# Nanobody design against an Actinomadura MerR family regulator

Target, a MerR family DNA-binding transcriptional regulator from Actinomadura: MRIGEVARCAGVSTRAVRYYEEQGLVHADRDHNGYRVYGPESVGLVREIARLLRLGLNTDDVAMFVGCLGRGEPPSGECVDLLRIYSERLGALNERIRALTEVRDRLAAETDRIAEHMADR

Starting nanobody, numbered sequentially along the chain: DVQLVESGGGLVQAGGSLGLSCAASGTISRFNSMGWYRQAPGKQREMVATSSKDGVTAYADSAKGRFTISRDNAKNTVYLQMNSLKPEDTAVYYCNYRVLLGVFGSENYWGQGTQVTVSS

Structure prediction before any mutation:
């Protein structure tokens, strides 16, 4: 499959597939003319890489996740770190949610204060 | 580890049809394909057809329109239906199981090969 076919089947841009290859997350073979070719198994891999990046994982985290799941085994050795990586990313996301919640609560209180002043008219 | 069991093959007259099957057992990976390569005497091994676990297929130009690959994920088995066979299709056909490991590269597993002979 050419890069455009892989991208289309996986629901990503060709730029995204090229970026994943540059990061070592996916690899192309070369055909007899020297053009990049991907096996059909690359579609599932590219789709999963994109999904994991949307969850907020960085490329190093994605590399570890994909390598461990690609083997189909229970986590061991380096793969035991998957839980730690997810926990760290989840913790960071929870801190951002907490901060945004504080901002929302302050705005809600100010809105209520303004509404009370308007109602006194 | 993955073990591959091939079946099918044999002698057929030109214009005839033949089916191949290959079952994989062992630890089945998430990002894989199964398929068929062939090697004629004095030639390099070439891809014939492959199918991913997700049902994405690829065919060599020489196979398009004549060969059909299908896959039963419940049995981890791939099938190759070969129609309109030509003497040029004579080769040893090898089952392939390929797995992608991201930055860790890829691994390939091969069957023992099955002879397909197409007589003129």
């Amino acid at each position: 499959m050419r890069i455009g076919e892989v991208a289309r089947c996986a629901g990503v841009s060709t730029r995204a597939v090229r970026y994943y290859e540059e990061q070592g997350l996916v690899h192309a073979d070369r055909d007899h003319n020297g053009y990049r070719v991907y096996g059909p198994e690359s579609v599932g891999l590219v789709r999963e890489i994109a999904r994991l990046l949307r969850l907020g994982l960085n490329t190093d985290d994605v590399a570890m996740f994909v390598g461990c799941l690609g083997r189909g085994e229970p986590p061991s050795g380096e793969c035991v770190d998957l839980l730690r990586i997810y926990s760290e990313r989840l913790g960071a996301l929870n801190e951002r949610i907490r901060a945004l919640t504080e901002v929302r609560d302050r705005l809600a209180a100010e809105t209520d204060r303004i509404a009370e002043h308007m109602a006194d008219r | 580890d993955v073990q591959l069991v091939e079946s099918g093959g044999g002698l057929v007259q030109a214009g005839g049809s033949l089916g191949l099957s290959c079952a994989a057992s062992g630890t089945i990976s998430r990002f894989n394909s199964m398929g068929w390569y062939r090697q004629a005497p004095g030639k390099q091994r070439e891809m014939v057809a492959t199918s991913s676990k997700d049902g994405v297929t690829a065919y060599a130009d020489s196979a398009k329109g004549r060969f059909t690959i299908s896959r039963d994920n419940a049995k981890n088995t791939v099938y190759l239906q070969m129609n309109s066979l030509k003497p040029e299709d004579t080769a040893v056909y090898y089952c392939n199981y390929r797995v992608l490991l991201g930055v860790f590269g890829s691994e390939n597993y091969w069957g023992q090969g099955t002879q397909v002979t197409v007589s003129s």

Every structure and every effect on binding here is a computed prediction, not a measurement.

## Contacts across the three CDRs

The first design is D54->W, at a CDR2 aspartate that forms a salt bridge with target R47. This binder is predicted to bind far more weakly than the starting nanobody, which remains the working design. It has no reliable pose, but losing the negative charge opposite R47 is a likely cause.

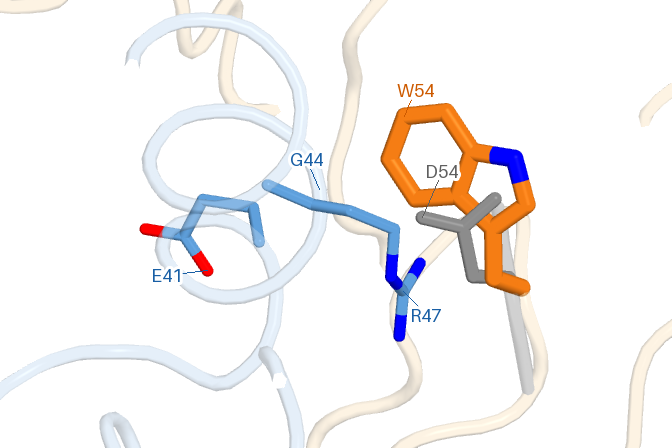
D54->W laid onto the earlier pose near target E41, G44 and R47, with the old side chain gray, the new one orange and target residues blue. The close-ups each come from a single predicted structure, whose polar contacts are dashed; a bond that most other predictions lack is treated as absent in the text.

S29->L changes a CDR1 serine that only grazes target G70 and G72. Incorporating it is expected to reduce affinity, so serine stays. The model cannot place this variant with confidence, and such light original contacts do not explain the loss.

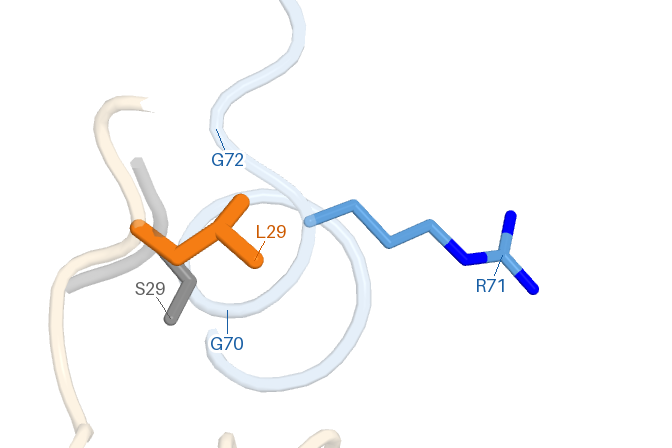
S29->L beside target G70, R71 and G72.

F104->V shrinks a CDR3 side chain that rests on target G67. Predicted binding goes down, and the mutation is dropped. No dependable pose emerges. Glycine leaves a flat patch on a helix, which a ring probably covers better than a short, branched valine.

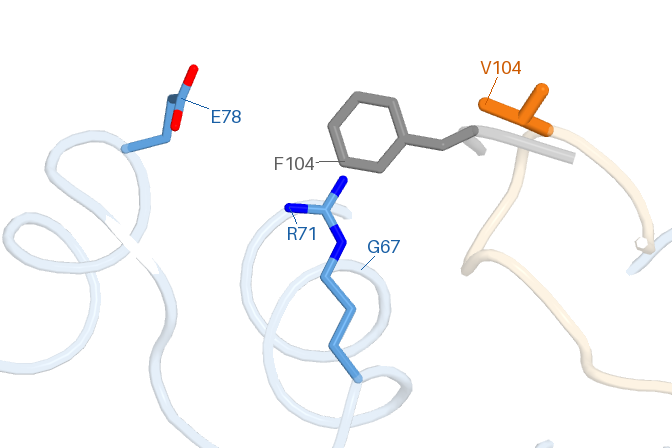
F104->V with target G67, R71 and E78.

S52->T adds a methyl group in CDR2, where serine lies against target P40 and E41. In the model, this appears to leave binding about the same, and the working design keeps serine. Threonine touches the same two residues, so the methyl seems tolerated without adding anything.

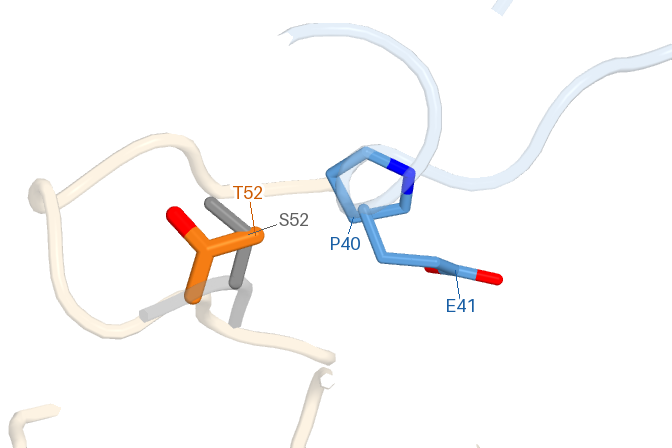
S52->T against target P40 and E41.

V56->S replaces a CDR2 valine that contacts target M1, P40 and V43. Bottom line: much poorer predicted binding, so valine stays. The pose is uncertain, but a small polar side chain would presumably leave that hydrophobic patch poorly covered.

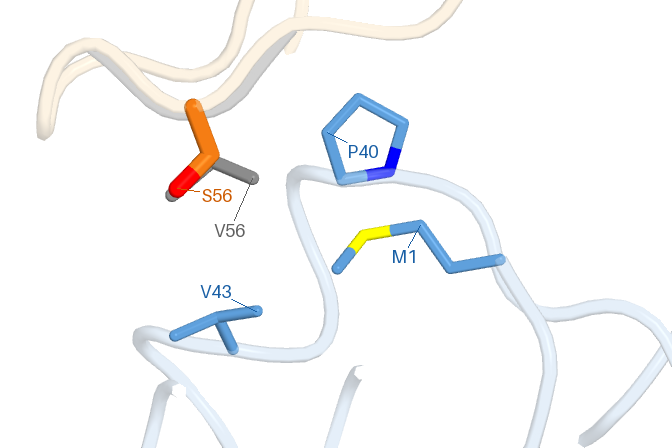
V56->S laid onto the earlier pose, with target M1, P40 and V43.

## The base of CDR1 and the CDR3 loop

N32->S alters a CDR1 residue that just brushes target E41. The computed outcome is positive for binding, and this becomes the working design. S32 is equally peripheral, but binder T27 gains a contact with target G72. The benefit may be indirect, through how the loop settles.

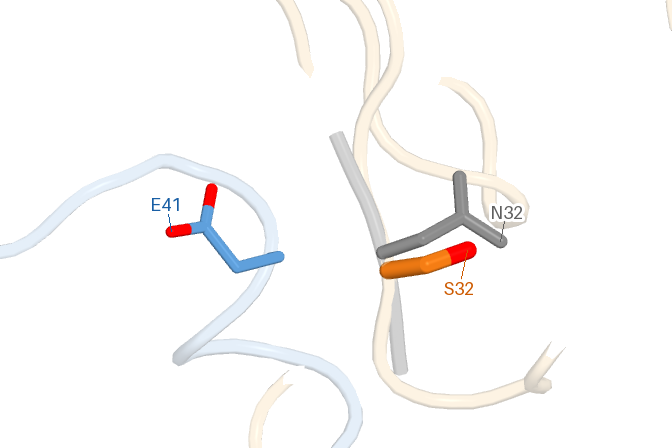
N32->S near target E41.

L100->M swaps a CDR3 leucine seated against target E41, S42 and L45. This binder is predicted to bind more weakly than the working design and is set aside. Methionine keeps E41 and L45 and reaches target V26 and H27, but leaves S42, while binder V103 loses its packing against target G24. Leucine's branched shape probably fits better.

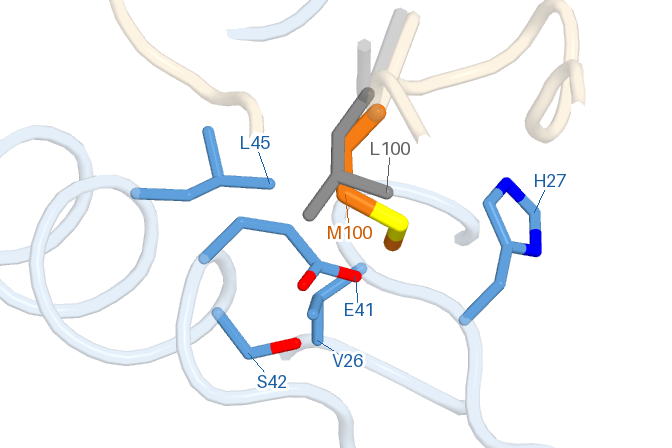
L100->M among target V26, H27, E41, S42 and L45.

G102->I adds a side chain where the CDR3 backbone hydrogen-bonds to target H27. Incorporating it is expected to lower affinity, so glycine stays. Isoleucine reaches target L25, L45, A63 and V66, and binder S52 gains contact with target E41. However, the H27 bond disappears, and CDR1 loses contacts with target L69 and G70. Filling this space seems to unseat other parts of the nanobody.

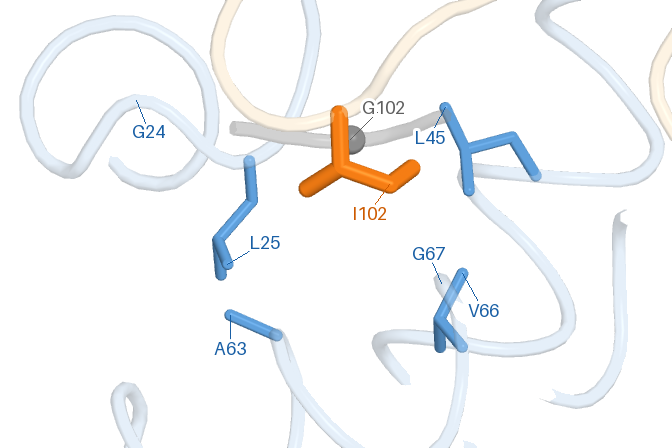
G102->I with target G24, L25, L45, A63, V66 and G67.

G102->H/G105->T changes two CDR3 glycines, the first bonded to target H27 and the second only skimming it. Predicted binding goes down, and neither mutation is kept. No convincing complex results. Either change could restrict the loop's shape, and their effects cannot be separated.

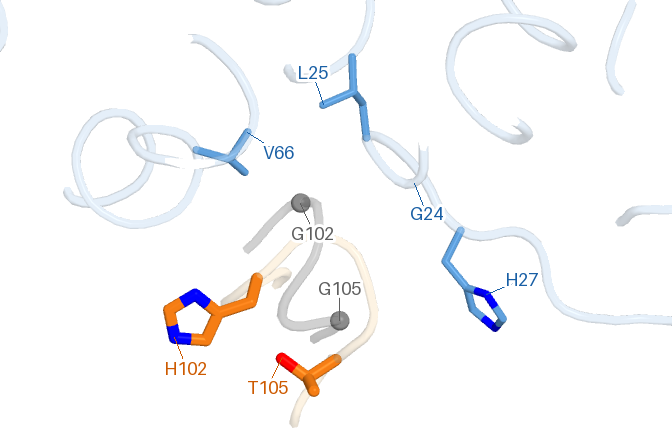
G102->H/G105->T near target G24, L25, H27 and V66.

## CDR2 around target R47

D54->H again replaces the salt bridge partner of target R47. As modeled, it appears to impair binding severely, so aspartate stays. The docking is again unreliable. Histidine is polar but offers no negative charge, which, alongside the tryptophan result, suggests that the charge pair matters.

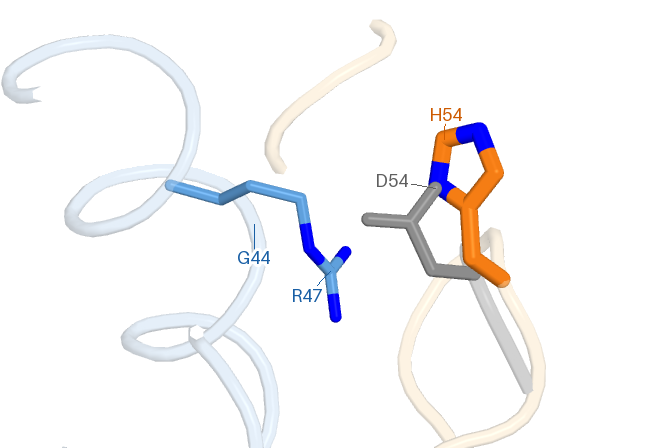
D54->H laid onto the earlier pose, with target G44 and R47.

V56->Y enlarges the side chain over target M1, P40 and V43. Bottom line: improved predicted binding, and the working design now carries S32 and Y56. Tyrosine keeps P40 and V43, trades M1 for target C9, and hydrogen-bonds to R47. Elsewhere, binder S52 gains contact with target E41 and binder R98 loses its salt bridge to target D29. The ring likely supplies the coverage serine lacks while carrying a hydroxyl out to the arginine.

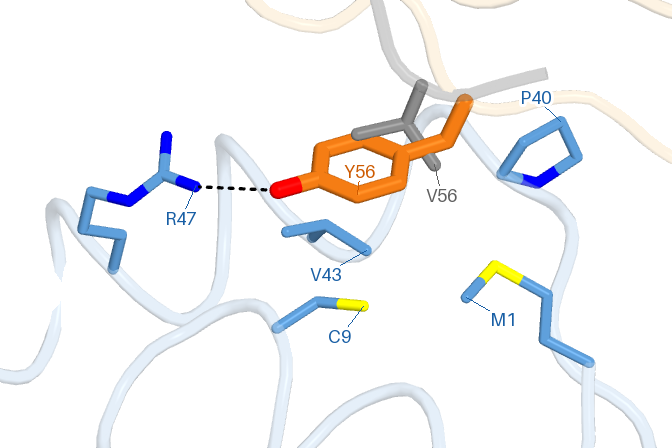
V56->Y with target M1, C9, P40, V43 and R47.

## The surface around target E41 and the neighboring helix

L100->R puts a charge in place of the leucine touching target E41, S42 and L45. The computed outcome is strongly negative for binding, so leucine stays. Arginine forms salt bridges with target D29 and E41 but gives up S42 and L45, and binder F31 loses target L69. Exposed charge pairs apparently cannot replace the hydrophobic fit.

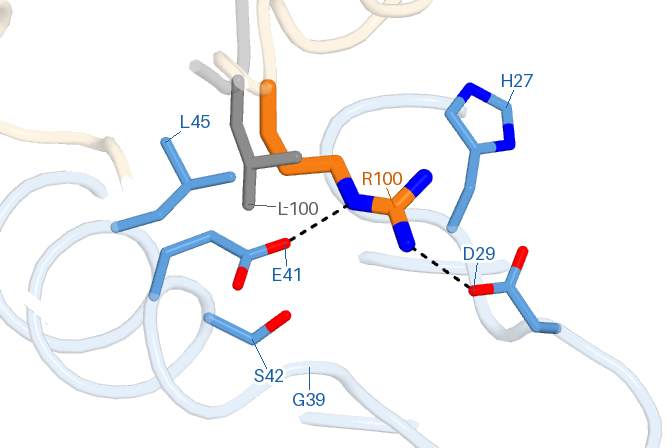
L100->R with target H27, D29, G39, E41, S42 and L45.

L100->N tries a neutral polar group at the same site. This binder is predicted to bind more weakly than the working design and is not kept. Asparagine touches target H27 and L45 and hydrogen-bonds to S42 and the H27 backbone, and binder R98 regains target D29. But binder F31 loses target V66, and binder Y56 and A58 lose target P40. The new bonds probably fail to repay the lost packing and the cost of burying an amide.

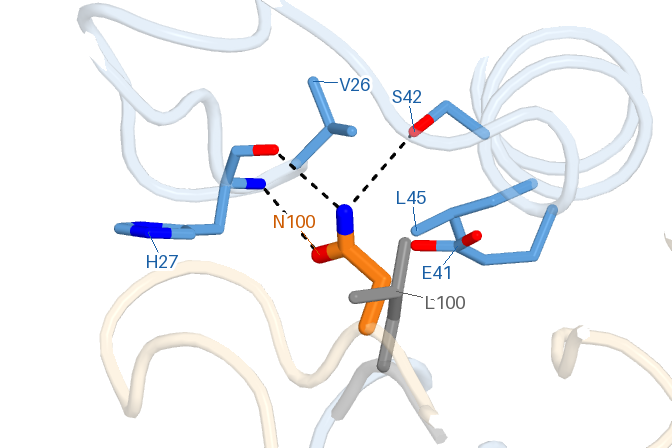
L100->N among target V26, H27, E41, S42 and L45.

S33->G/Y56->R changes a CDR1 serine hydrogen-bonded to target E41 and the tyrosine contacting target C9, P40, V43 and R47. Incorporating the pair is expected to reduce affinity, and both are dropped. G33 hardly reaches E41, while R56 keeps C9 and V43 but brings a positive charge close to R47. Binder R98 regains target D29. The lost hydrogen bonds and the repulsion could each contribute, so neither mutation can be blamed alone.

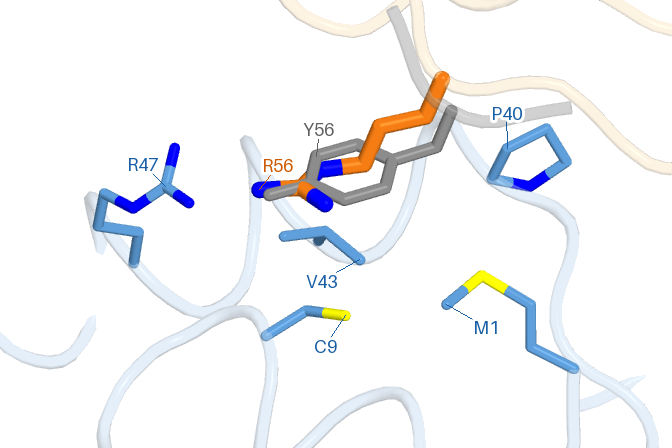
Y56->R with target M1, C9, P40, V43 and R47.

G102->Y puts a ring on the glycine whose backbone bonds to target H27. Predicted binding goes down sharply, so glycine stays. Tyrosine contacts target A63, V66 and G67 and hydrogen-bonds to the A63 backbone, and binder R98 regains target D29. Yet the H27 bond is gone, binder L101 leaves target G70 and R71, and binder F31 leaves target L69. As with isoleucine, bulk seems to displace existing contacts.

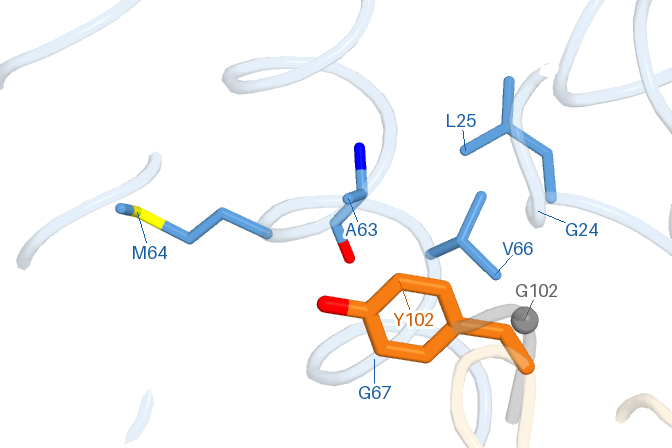
G102->Y with target G24, L25, A63, M64, V66 and G67.

L100->W places a much larger hydrophobe against target E41, S42 and L45. In the model, it appears to impair binding greatly, and leucine is retained. Tryptophan touches target V26, H27 and L45 and bonds to the L25 backbone. Despite some gains elsewhere, binder Y56 loses target P40, and binder G102 and V103 lose their backbone hydrogen bonds to target H27 and G24. The ring probably pries CDR3 out of position.

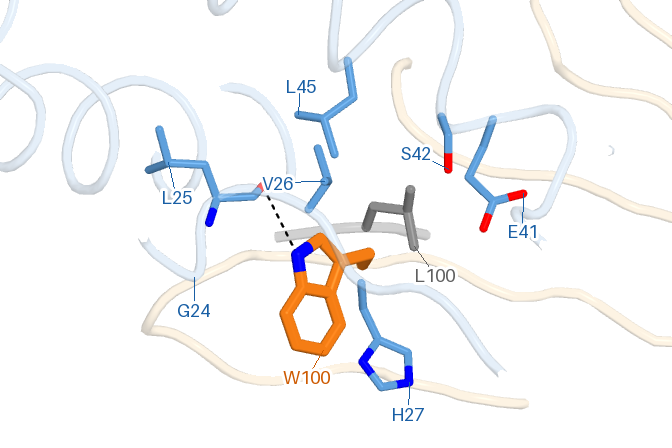
L100->W with target G24, L25, V26, H27, E41, S42 and L45.

## CDR1 between target E41 and G72

S32->N restores the original residue where serine makes only glancing contact with target E41, now with Y56 present. Bottom line: poorer predicted binding, so S32 stays. Asparagine is just as marginal at the interface. The preference for serine holds in both backgrounds, though direct contacts do not explain it.

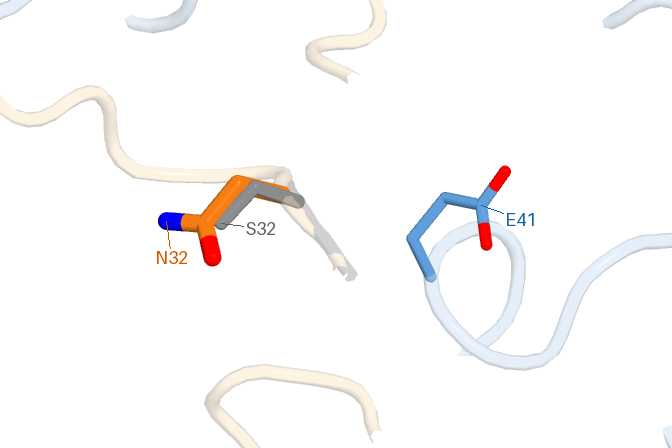
S32->N near target E41.

S29->R/R30->Y changes two neighbors. In the working design, S29 touches target G70 and hydrogen-bonds to its backbone, while R30 forms a salt bridge with target E48. The computed outcome is positive for binding, and both mutations are carried forward. R29 lies along target R71 and Y30 against target L69. Binder F104 gains target M64, while binder S52 loses target E41. Broader packing may outweigh the lost polar bonds, but neither mutation is tested alone.

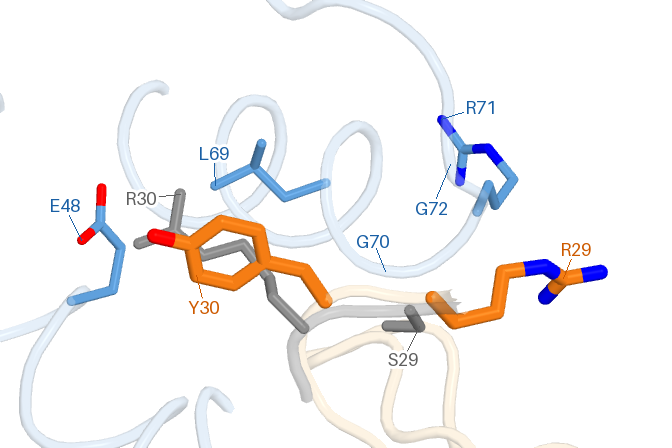
S29->R/R30->Y with target E48, L69, G70, R71 and G72.

## What this target wants from a binder

The best design overall is S29->R/R30->Y/N32->S/V56->Y. It is predicted to bind much better than the starting nanobody, with moderate confidence in the modeled interface.

Final sequence: DVQLVESGGGLVQAGGSLGLSCAASGTIRYFSSMGWYRQAPGKQREMVATSSKDGYTAYADSAKGRFTISRDNAKNTVYLQMNSLKPEDTAVYYCNYRVLLGVFGSENYWGQGTQVTVSS

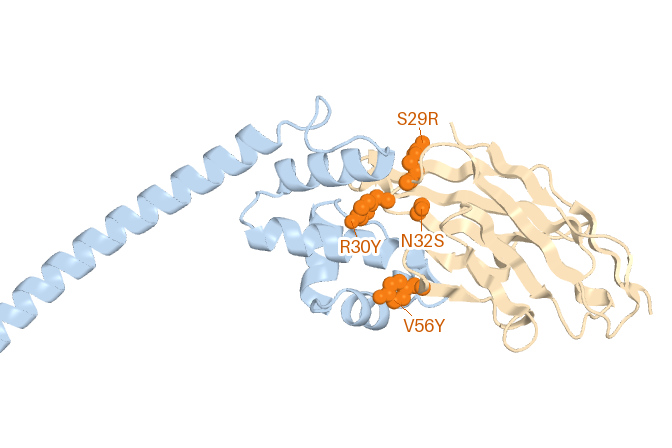
The whole final complex, with the target pale blue, the binder pale orange and side chains that differ from the start as orange spheres.

In CDR2, the predictions favor a negative charge at binder position 54 facing target R47, and tyrosine at 56 to cover target C9 and V43 while bonding to R47. Position 52 accepts serine or threonine.

In CDR3, they favor leucine at 100 against target L45, glycine at 102 and an aromatic ring at 104 over target G67. This arrangement preserves the backbone hydrogen bonds to target G24 and H27.

In CDR1, they favor serine at 32 and the R29/Y30 pair along target R71 and L69. Binder F31 makes broad contact across target L45, V66 and L69, and binder R98 pairs with target E41, though neither is varied here. Binder S33 also bonds to E41 and is changed only in combination.

The predictions argue against removing the charge at 54, a small polar residue at 56, bulk at 102, and polar, charged or oversized residues at 100. New contacts at those last two positions repeatedly come at the expense of existing ones, so judge each mutation by its effect on the whole interface.